# Side-chain edits to a minibinder against a DUF4326 domain-containing protein

The site on this DUF4326 domain-containing protein from Sphingomonadaceae posed a mixed chemical problem. Aromatic and aliphatic side chains lay among charged ones, and much of the surface was loop, with backbone groups open to water. A binder had to cover the nonpolar patches without stranding the polar groups beside them. All structures and outcomes described here were computed, and none was measured.

Target sequence: MDGRGYTPAVNAGLPRRHQRSRRKGTRTPQGVLYCGRPTIRGNPFNWKRVGGHARSVGLYDAWLHRRLGALTLGRIGYCPAEIDALFRWRHKLEAHLPQLVGVDLQCWCPLTSRWCHVDPLIAYVARFYGGRVAA

Starting minibinder, 87 residues: MSSRESRREYRARLERALREAEEMERTGGVADMAPTMRFYEAHGDDFEAVYARHRSRFGEPRSDAEPLRDLIRAIRLELRELEEAEQ

The two are predicted to dock like this:
């Protein structure tokens, strides 16, 4: 398994993050689902806007767990339309989550990076939906 | 009737999706959540299906191309297939 910089125990036996290859001609492995924009599985918190990859992933995790409310988002600098879009995004993502159970996910981040939103997404799906694929 | 209307509507939706995706690529809008969410709400079901159908055909991704470019290519292929199927 190519995951480095992440705690293996959190992802042991779970679907793995796959880095999308930057080399021409490389194929997405069978059974791996792309998790970048503009798919619903992408990270809405642009790292350039929020001041870094770590903050972007932290916001994603908090948002996914419903711990990031409109007041805090406003203080971060998001306007009402953006905040509404974030809540609508989460709503649609939640409807999609059962389809992610047991599926390896792909993003552009190096597997050695500890700052990729796909890792909290994998953990979230496993925690709240994991019983559906264990069979 | 409803099958023909559905196919015509589908083609029109994909044509709109293509135009909006190209505009988003031109402006860099995919980096922003509100334009991205508006695009996904309007076209997400269609583009997820289209992207899945065509992904293996390209062997992708092509180096550092933006994911939006892959979507645009997939929509163009889907539209071409719709045109060919009408032969």

Each design was made from the working design, meaning the best one up to that point, and compared with it. Target residues are labelled as such, and all others belong to the binder.

## 1. Positions 63 and 68

Against the starting design, S to K at position 63 with L to I at position 68 was predicted to give a far poorer binder. Loop residue S63 had grazed target W108, and L68 in helix 3 had grazed target P38. The variant could not be placed reliably on the target, a result these marginal contacts did not explain.

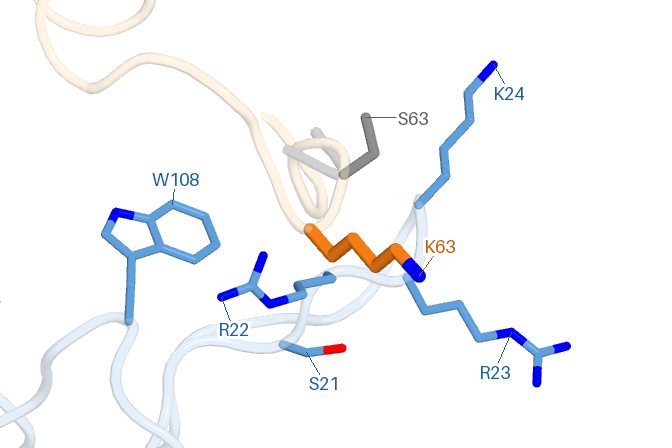
S to K at position 63, overlaid on the earlier pose near target R22, R23 and W108, with the old side chain gray, the new one orange and target residues blue. Dashes in these pictures mark polar contacts in a single prediction; the discussion ignores those that don't recur across predictions.

## 2. Positions 31 and 41

The variant with A to L at position 31 and E to S at position 41 was predicted to perform far worse than the working design. The backbone of loop residue A31 had hydrogen-bonded to target N46, while E41 in helix 2 had lain against target K92 and formed a salt bridge with target R88. No dependable pose emerged. Serine could not replace that charge, and leucine may also have crowded the loop.

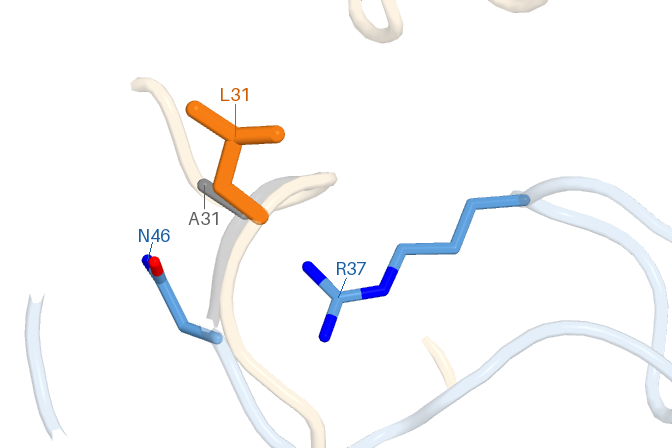
A to L at position 31, with target R37 and N46.

## 3. Positions 31 and 48

A to V at position 31 with E to G at position 48 left a much weaker predicted binder, whose placement was uncertain. Glycine removed the carboxylate that had paired with target R41 and probably destabilized helix 2. Branched valine may also have disturbed the backbone hydrogen bond to target N46.

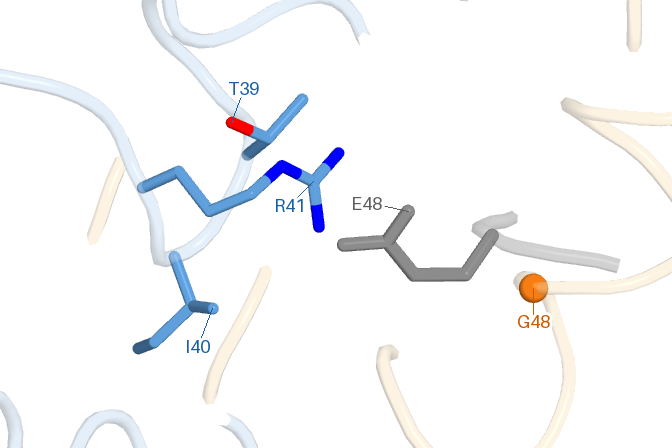
E to G at position 48, overlaid on the earlier pose beside target T39, I40 and R41.

## 4. Positions 33, 34 and 55

Together, M to Y at position 33, A to P at position 34 and R to V at position 55 were a large loss for predicted binding. M33 had nestled among target P44, Y78, E82, L86 and W89, whereas A34 and R55 had only brushed target A85 and Y34, respectively. No convincing complex was obtained. Tyrosine may have been too bulky, and proline, which lacks an amide hydrogen, may have distorted helix 2.

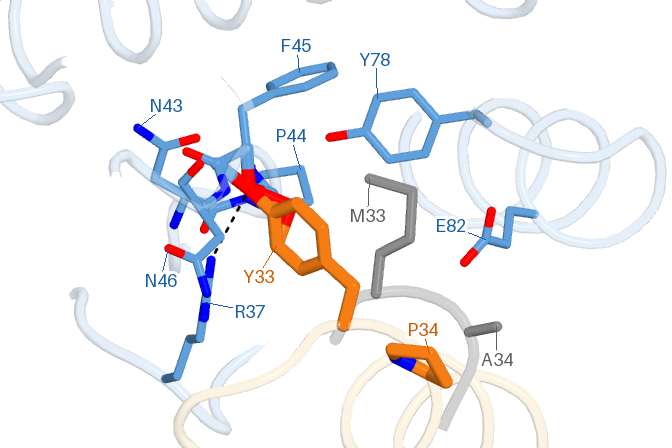
M to Y at position 33 and A to P at position 34, with target P44, Y78 and E82.

## 5. Positions 33 and 40

Following M to V at position 33 and Y to I at position 40, the target was expected to be bound far better than by the working design. V33 stayed against target P44 and L86 and gained target A85, withdrawing from target Y78, E82 and W89. Binder I40 kept the tyrosine's contacts with target I40 and K92 and exchanged target T39 for target P38 and W89.

The pose shifted, bringing P67 onto target G36 while M37 left target I40 and F47 left target T39. Compact aliphatic side chains plausibly let helix 2 seat better, although neither edit was tested alone. Both were carried forward.

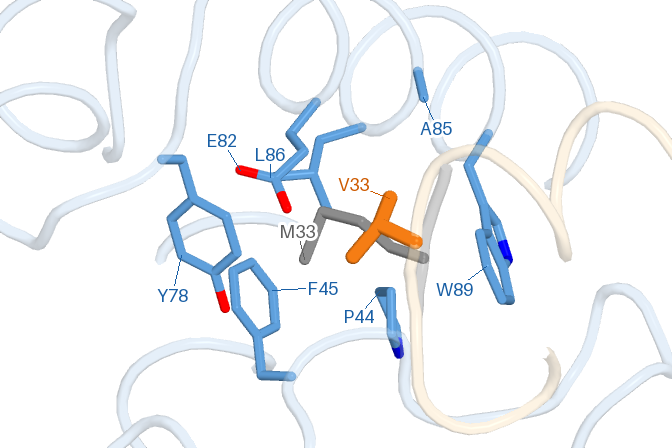
M to V at position 33, with target P44, Y78, A85, L86 and W89.

## 6. Positions 24 and 33

Against the working design, M to Q at position 24 with V to L at position 33 was predicted to give a far poorer binder. M24 in helix 1 had rested on target P38, but the more polar glutamine found no lasting partner. L33 lost target A85 and reached target Y78, E82 and W89, as methionine had. Touching more residues thus did not guarantee a better design, though the loss at position 24 may have been responsible.

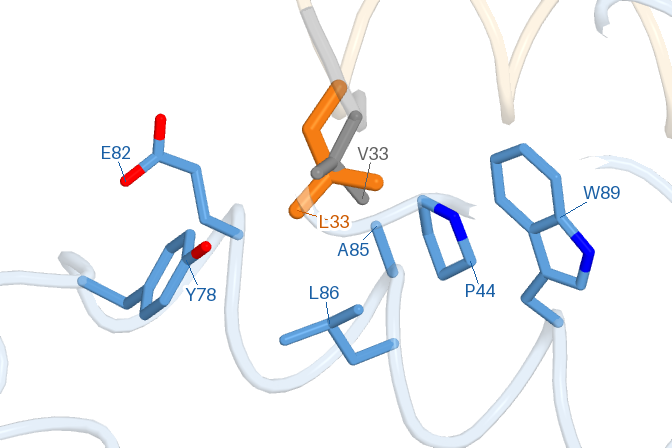
V to L at position 33, with target Y78, E82, A85 and W89.

## 7. Positions 56 and 66

The variant with S to W at position 56 and E to F at position 66 was computed to perform on par with the working design. Neither original residue had engaged the target consistently. W56 skimmed target R27 and F66 leaned on target W108. Elsewhere, F47 regained target T39, but P67 lost target G36 and L68 lost target P38. Gains and losses may have cancelled, and the edits were not kept.

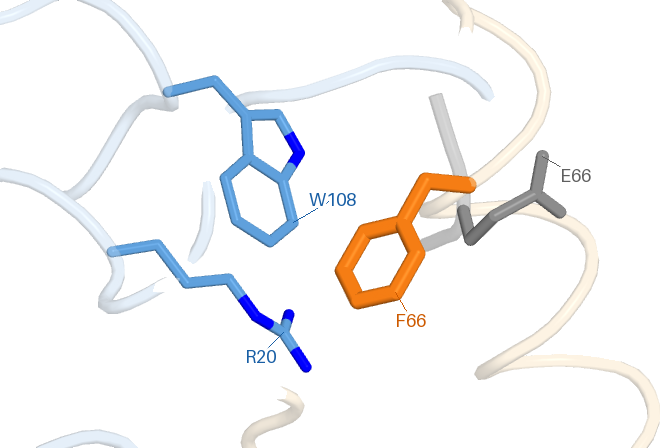
E to F at position 66, with target R20 and W108.

## 8. Positions 31, 48 and 55

A to S at position 31, E to D at position 48 and R to Q at position 55 left a binder predicted to be about equally good. S31 remained in light contact with target N46, D48 preserved the salt bridge to target R41, and Q55 lay against target T28 as arginine had. Keeping position 31 small and position 48 acidic probably accounted for the tolerance. The working design was unchanged.

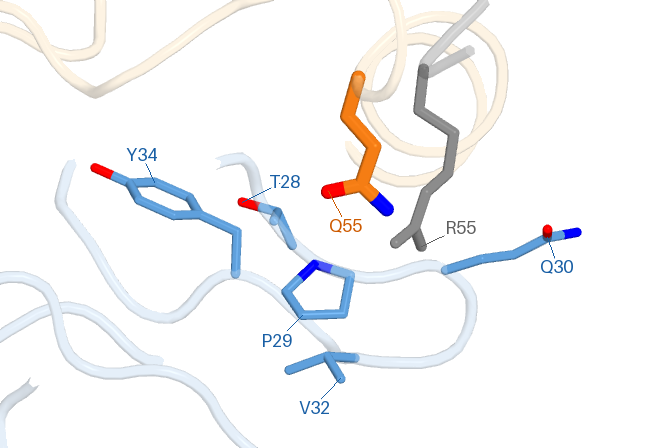
R to Q at position 55, with target T28, P29 and V32.

## 9. Positions 52 and 67

A to L at position 52 with P to H at position 67 was a gain for predicted binding. P67 in helix 3 had touched target Y34, G36 and W108. Histidine retained target Y34 and hydrogen-bonded to the backbone of target R37, which a proline side chain cannot do. Elsewhere, E60 gained a hydrogen bond to target Q106, D64 met target G36 and binder I40 met target T39, while L68 left target P38.

Position 52 made no persistent contact before or after, so histidine seemed the likelier contributor, although an indirect effect of leucine remained possible. Both edits were carried forward.

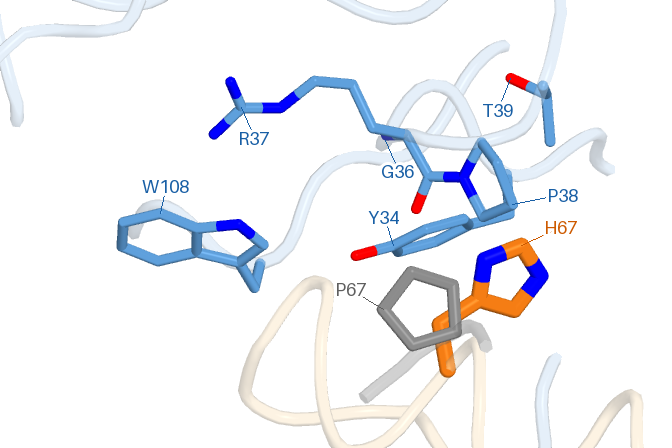
P to H at position 67, with target Y34, G36, R37 and W108.

## 10. Positions 31 and 67

Following A to T at position 31 and H to T at position 67, the target was expected to be bound worse than by the working design. T31 lost the backbone hydrogen bond to target N46. T67 still touched target Y34 but made no bond to the backbone of target R37, perhaps being too short. New contacts from F47 to target P38 and T39 apparently did not offset these losses and others at M24, binder I40 and P61.

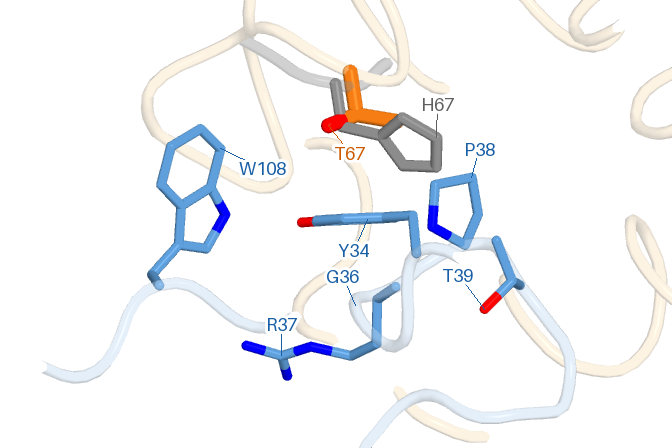
H to T at position 67, with target Y34, G36 and R37.

## 11. Positions 39, 55 and 64

Against the working design, F to V at position 39, R to L at position 55 and D to Q at position 64 were predicted to give a far poorer binder. F39 had covered target P38, which valine did not reach. R55 had hydrogen-bonded to the backbone of target P29 and V32, whereas L55 lay against target R20 and Y34 in a shifted pose, with a backbone hydrogen bond to the former.

D64 had formed a salt bridge with target R37 and hydrogen bonds to that residue's backbone and to target Y34. Neutral Q64 merely rested against target R37. The loss of these polar anchors plausibly contributed to the shift.

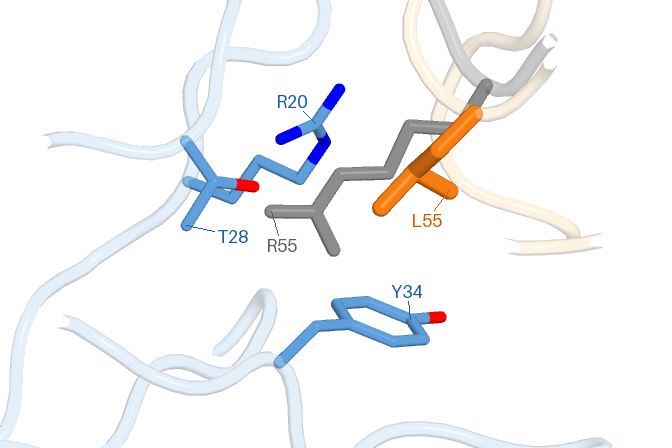
R to L at position 55, with the old binder overlaid on the new pose beside target R20, T28 and Y34.

## 12. Positions 39, 55 and 63

The variant with F to S at position 39, R to H at position 55 and S to T at position 63 was predicted to perform far worse than the working design. Its pose was unresolved. Serine offered little nonpolar surface for target P38, and histidine probably lacked arginine's reach toward the backbone of target P29 and V32. S63 had made only glancing contact with target Y34 and W108.

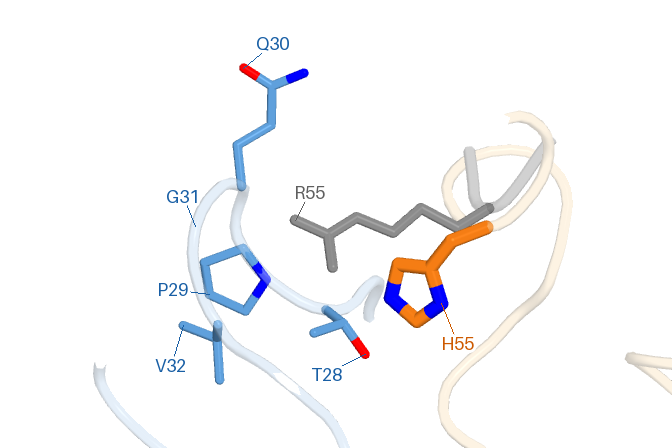
R to H at position 55, overlaid on the earlier pose near target P29, Q30 and V32.

## 13. Positions 56, 61 and 63

S to D at position 56, P to G at position 61 and S to Q at position 63 left a weaker predicted binder. D56 lost a faint contact with target R27, and Q63 remained peripheral. P61 had rested on target Y34, whereas glycine only brushed target R20 and W108. Greater loop flexibility may explain why H67 lost its bond to the backbone of target R37 and R62 approached the like-charged target R22.

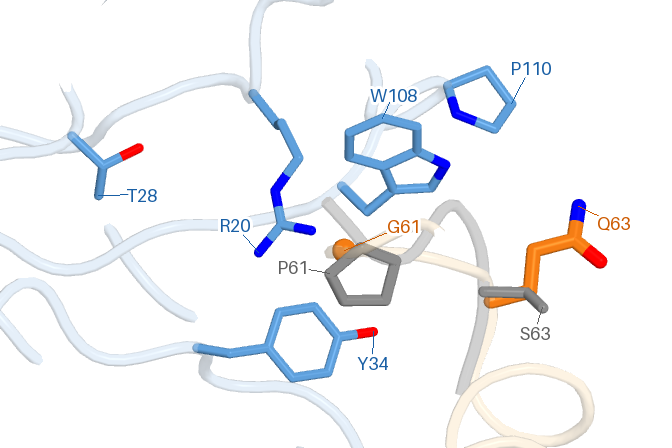
P to G at position 61 and S to Q at position 63, with target R20, Y34 and W108.

## 14. Positions 33 and 36

V to F at position 33 with T to M at position 36 was a large loss for modelled binding. F33 kept target L86 but traded target P44 and A85 for target Y78 and E82. M36 added target R37 to threonine's contacts with target P38 and W89. Although helix 3 gained contacts, M37 lost target R88 and K92, suggesting that the added bulk had levered helix 2 away from the target helix.

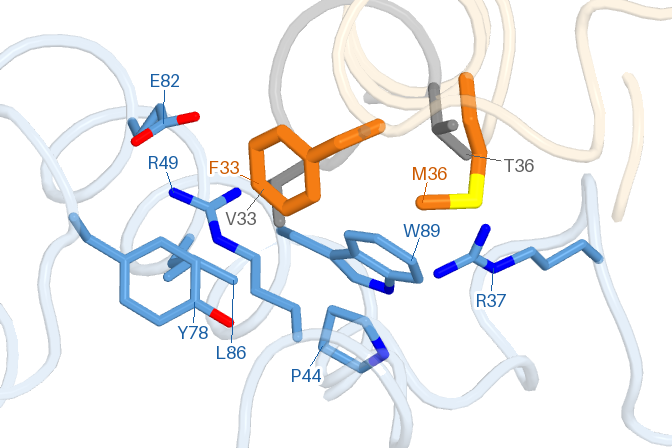
V to F at position 33 and T to M at position 36, with target R37, Y78, E82, L86 and W89.

## 15. Positions 40 and 60

Following I to P at position 40 and E to M at position 60, the target was expected to be bound far worse than by the working design. Binder I40 had sat among target P38, T39, I40, W89 and K92, and E60 had hydrogen-bonded to target Q106. No reliable pose was found. Proline in the middle of helix 2 was the likelier cause, although methionine also removed the carboxylate at position 60.

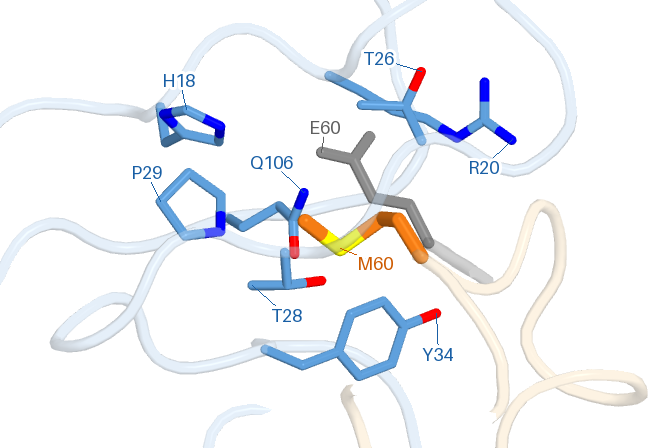
E to M at position 60, overlaid on the earlier pose near target T26, Y34 and Q106.

## 16. Positions 39, 48 and 57

Against the working design, F to L at position 39, E to Y at position 48 and R to E at position 57 were predicted to give a far poorer binder. The variant had no well-defined position on the target. Removing the ring beside target P38 or the charge paired with target R41 could each have contributed, whereas R57 had no regular partner on the target to lose.

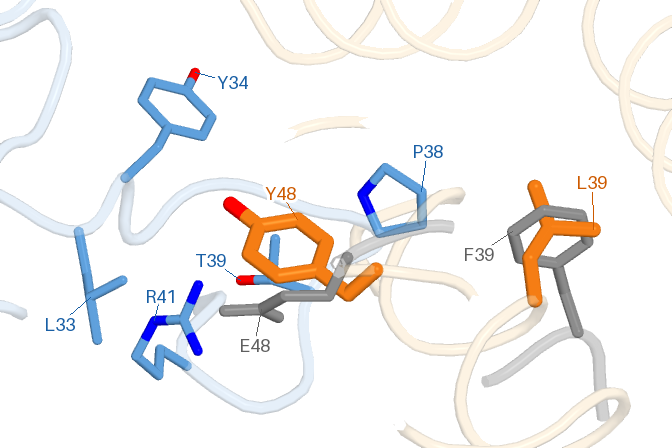
E to Y at position 48 and F to L at position 39, overlaid on the earlier pose near target P38, T39 and R41.

## 17. Positions 34, 59 and 60

The variant with A to E at position 34, G to P at position 59 and E to A at position 60 was predicted to perform better than the working design. E34 made fuller contact with target A85 than alanine had. P59 settled against target G25, whereas glycine had grazed target T26. A60 gave up the bond to target Q106 but formed a backbone-to-backbone hydrogen bond with target T26.

In addition, H67 bonded to the backbone of target G36, M37 regained target I40 and L68 regained target P38. Proline may have stiffened the loop in a shape suited to backbone pairing, but no edit was isolated. All three were kept.

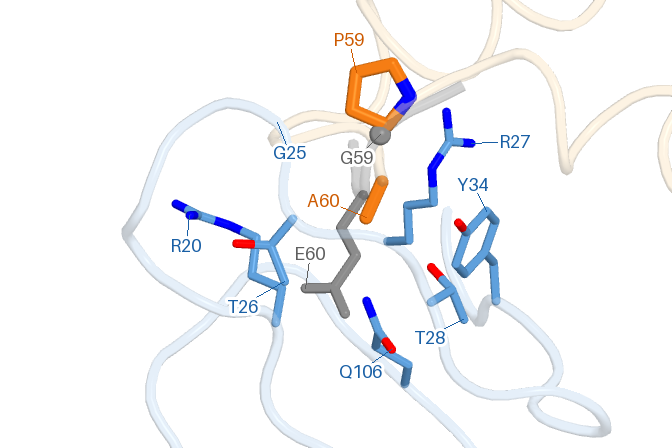
E to A at position 60 and G to P at position 59, with target G25, T26 and Q106.

## The final design and what the predictions favored

Design 17 was the best overall, with a confidently modelled interface and far better predicted binding than the start. It carried the new residues V33, E34, I40, L52, P59, A60 and H67, and in this complex L52 contacted target L33.

Final sequence: MSSRESRREYRARLERALREAEEMERTGGVADVEPTMRFIEAHGDDFEAVYLRHRSRFPAPRSDAEHLRDLIRAIRLELRELEEAEQ

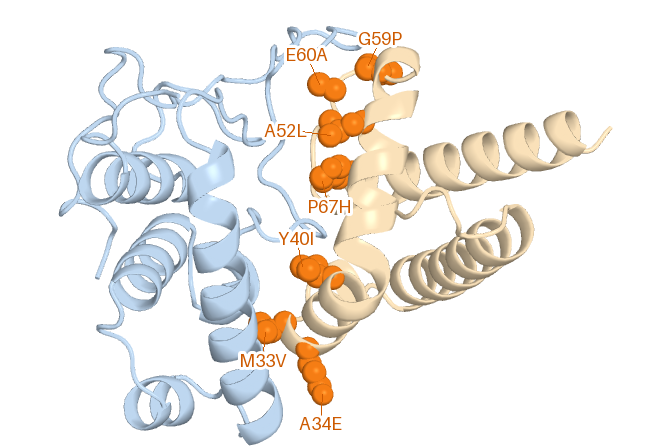
The whole final complex, with the target pale blue, the binder pale orange and side chains that differ from the start as orange spheres.

Because edits always came in groups, the preferences at single positions remained inferences. The predictions favored a largely nonpolar face on helix 2, with compact, branched V33 against target P44, A85 and L86, binder I40 between target P38 and W89, and T36 and M37 also against target W89. Target P38 was further enclosed by M24, V30, aromatic F39, L68 and L71.

Around this core, they favored acidic side chains at positions 41, 48 and 64, facing target R88, R41 and R37, respectively. They also favored hydrogen bonds to the target's loop backbone, supplied by the side chains of R55 and H67 and by the backbone of A60 between two prolines. Position 31 appeared best kept small.

The predictions disfavored designs that placed bulky residues at positions 31 or 33, put proline at positions 34 or 40 of helix 2, replaced F39 or P61, or removed an acidic partner of the target's arginines.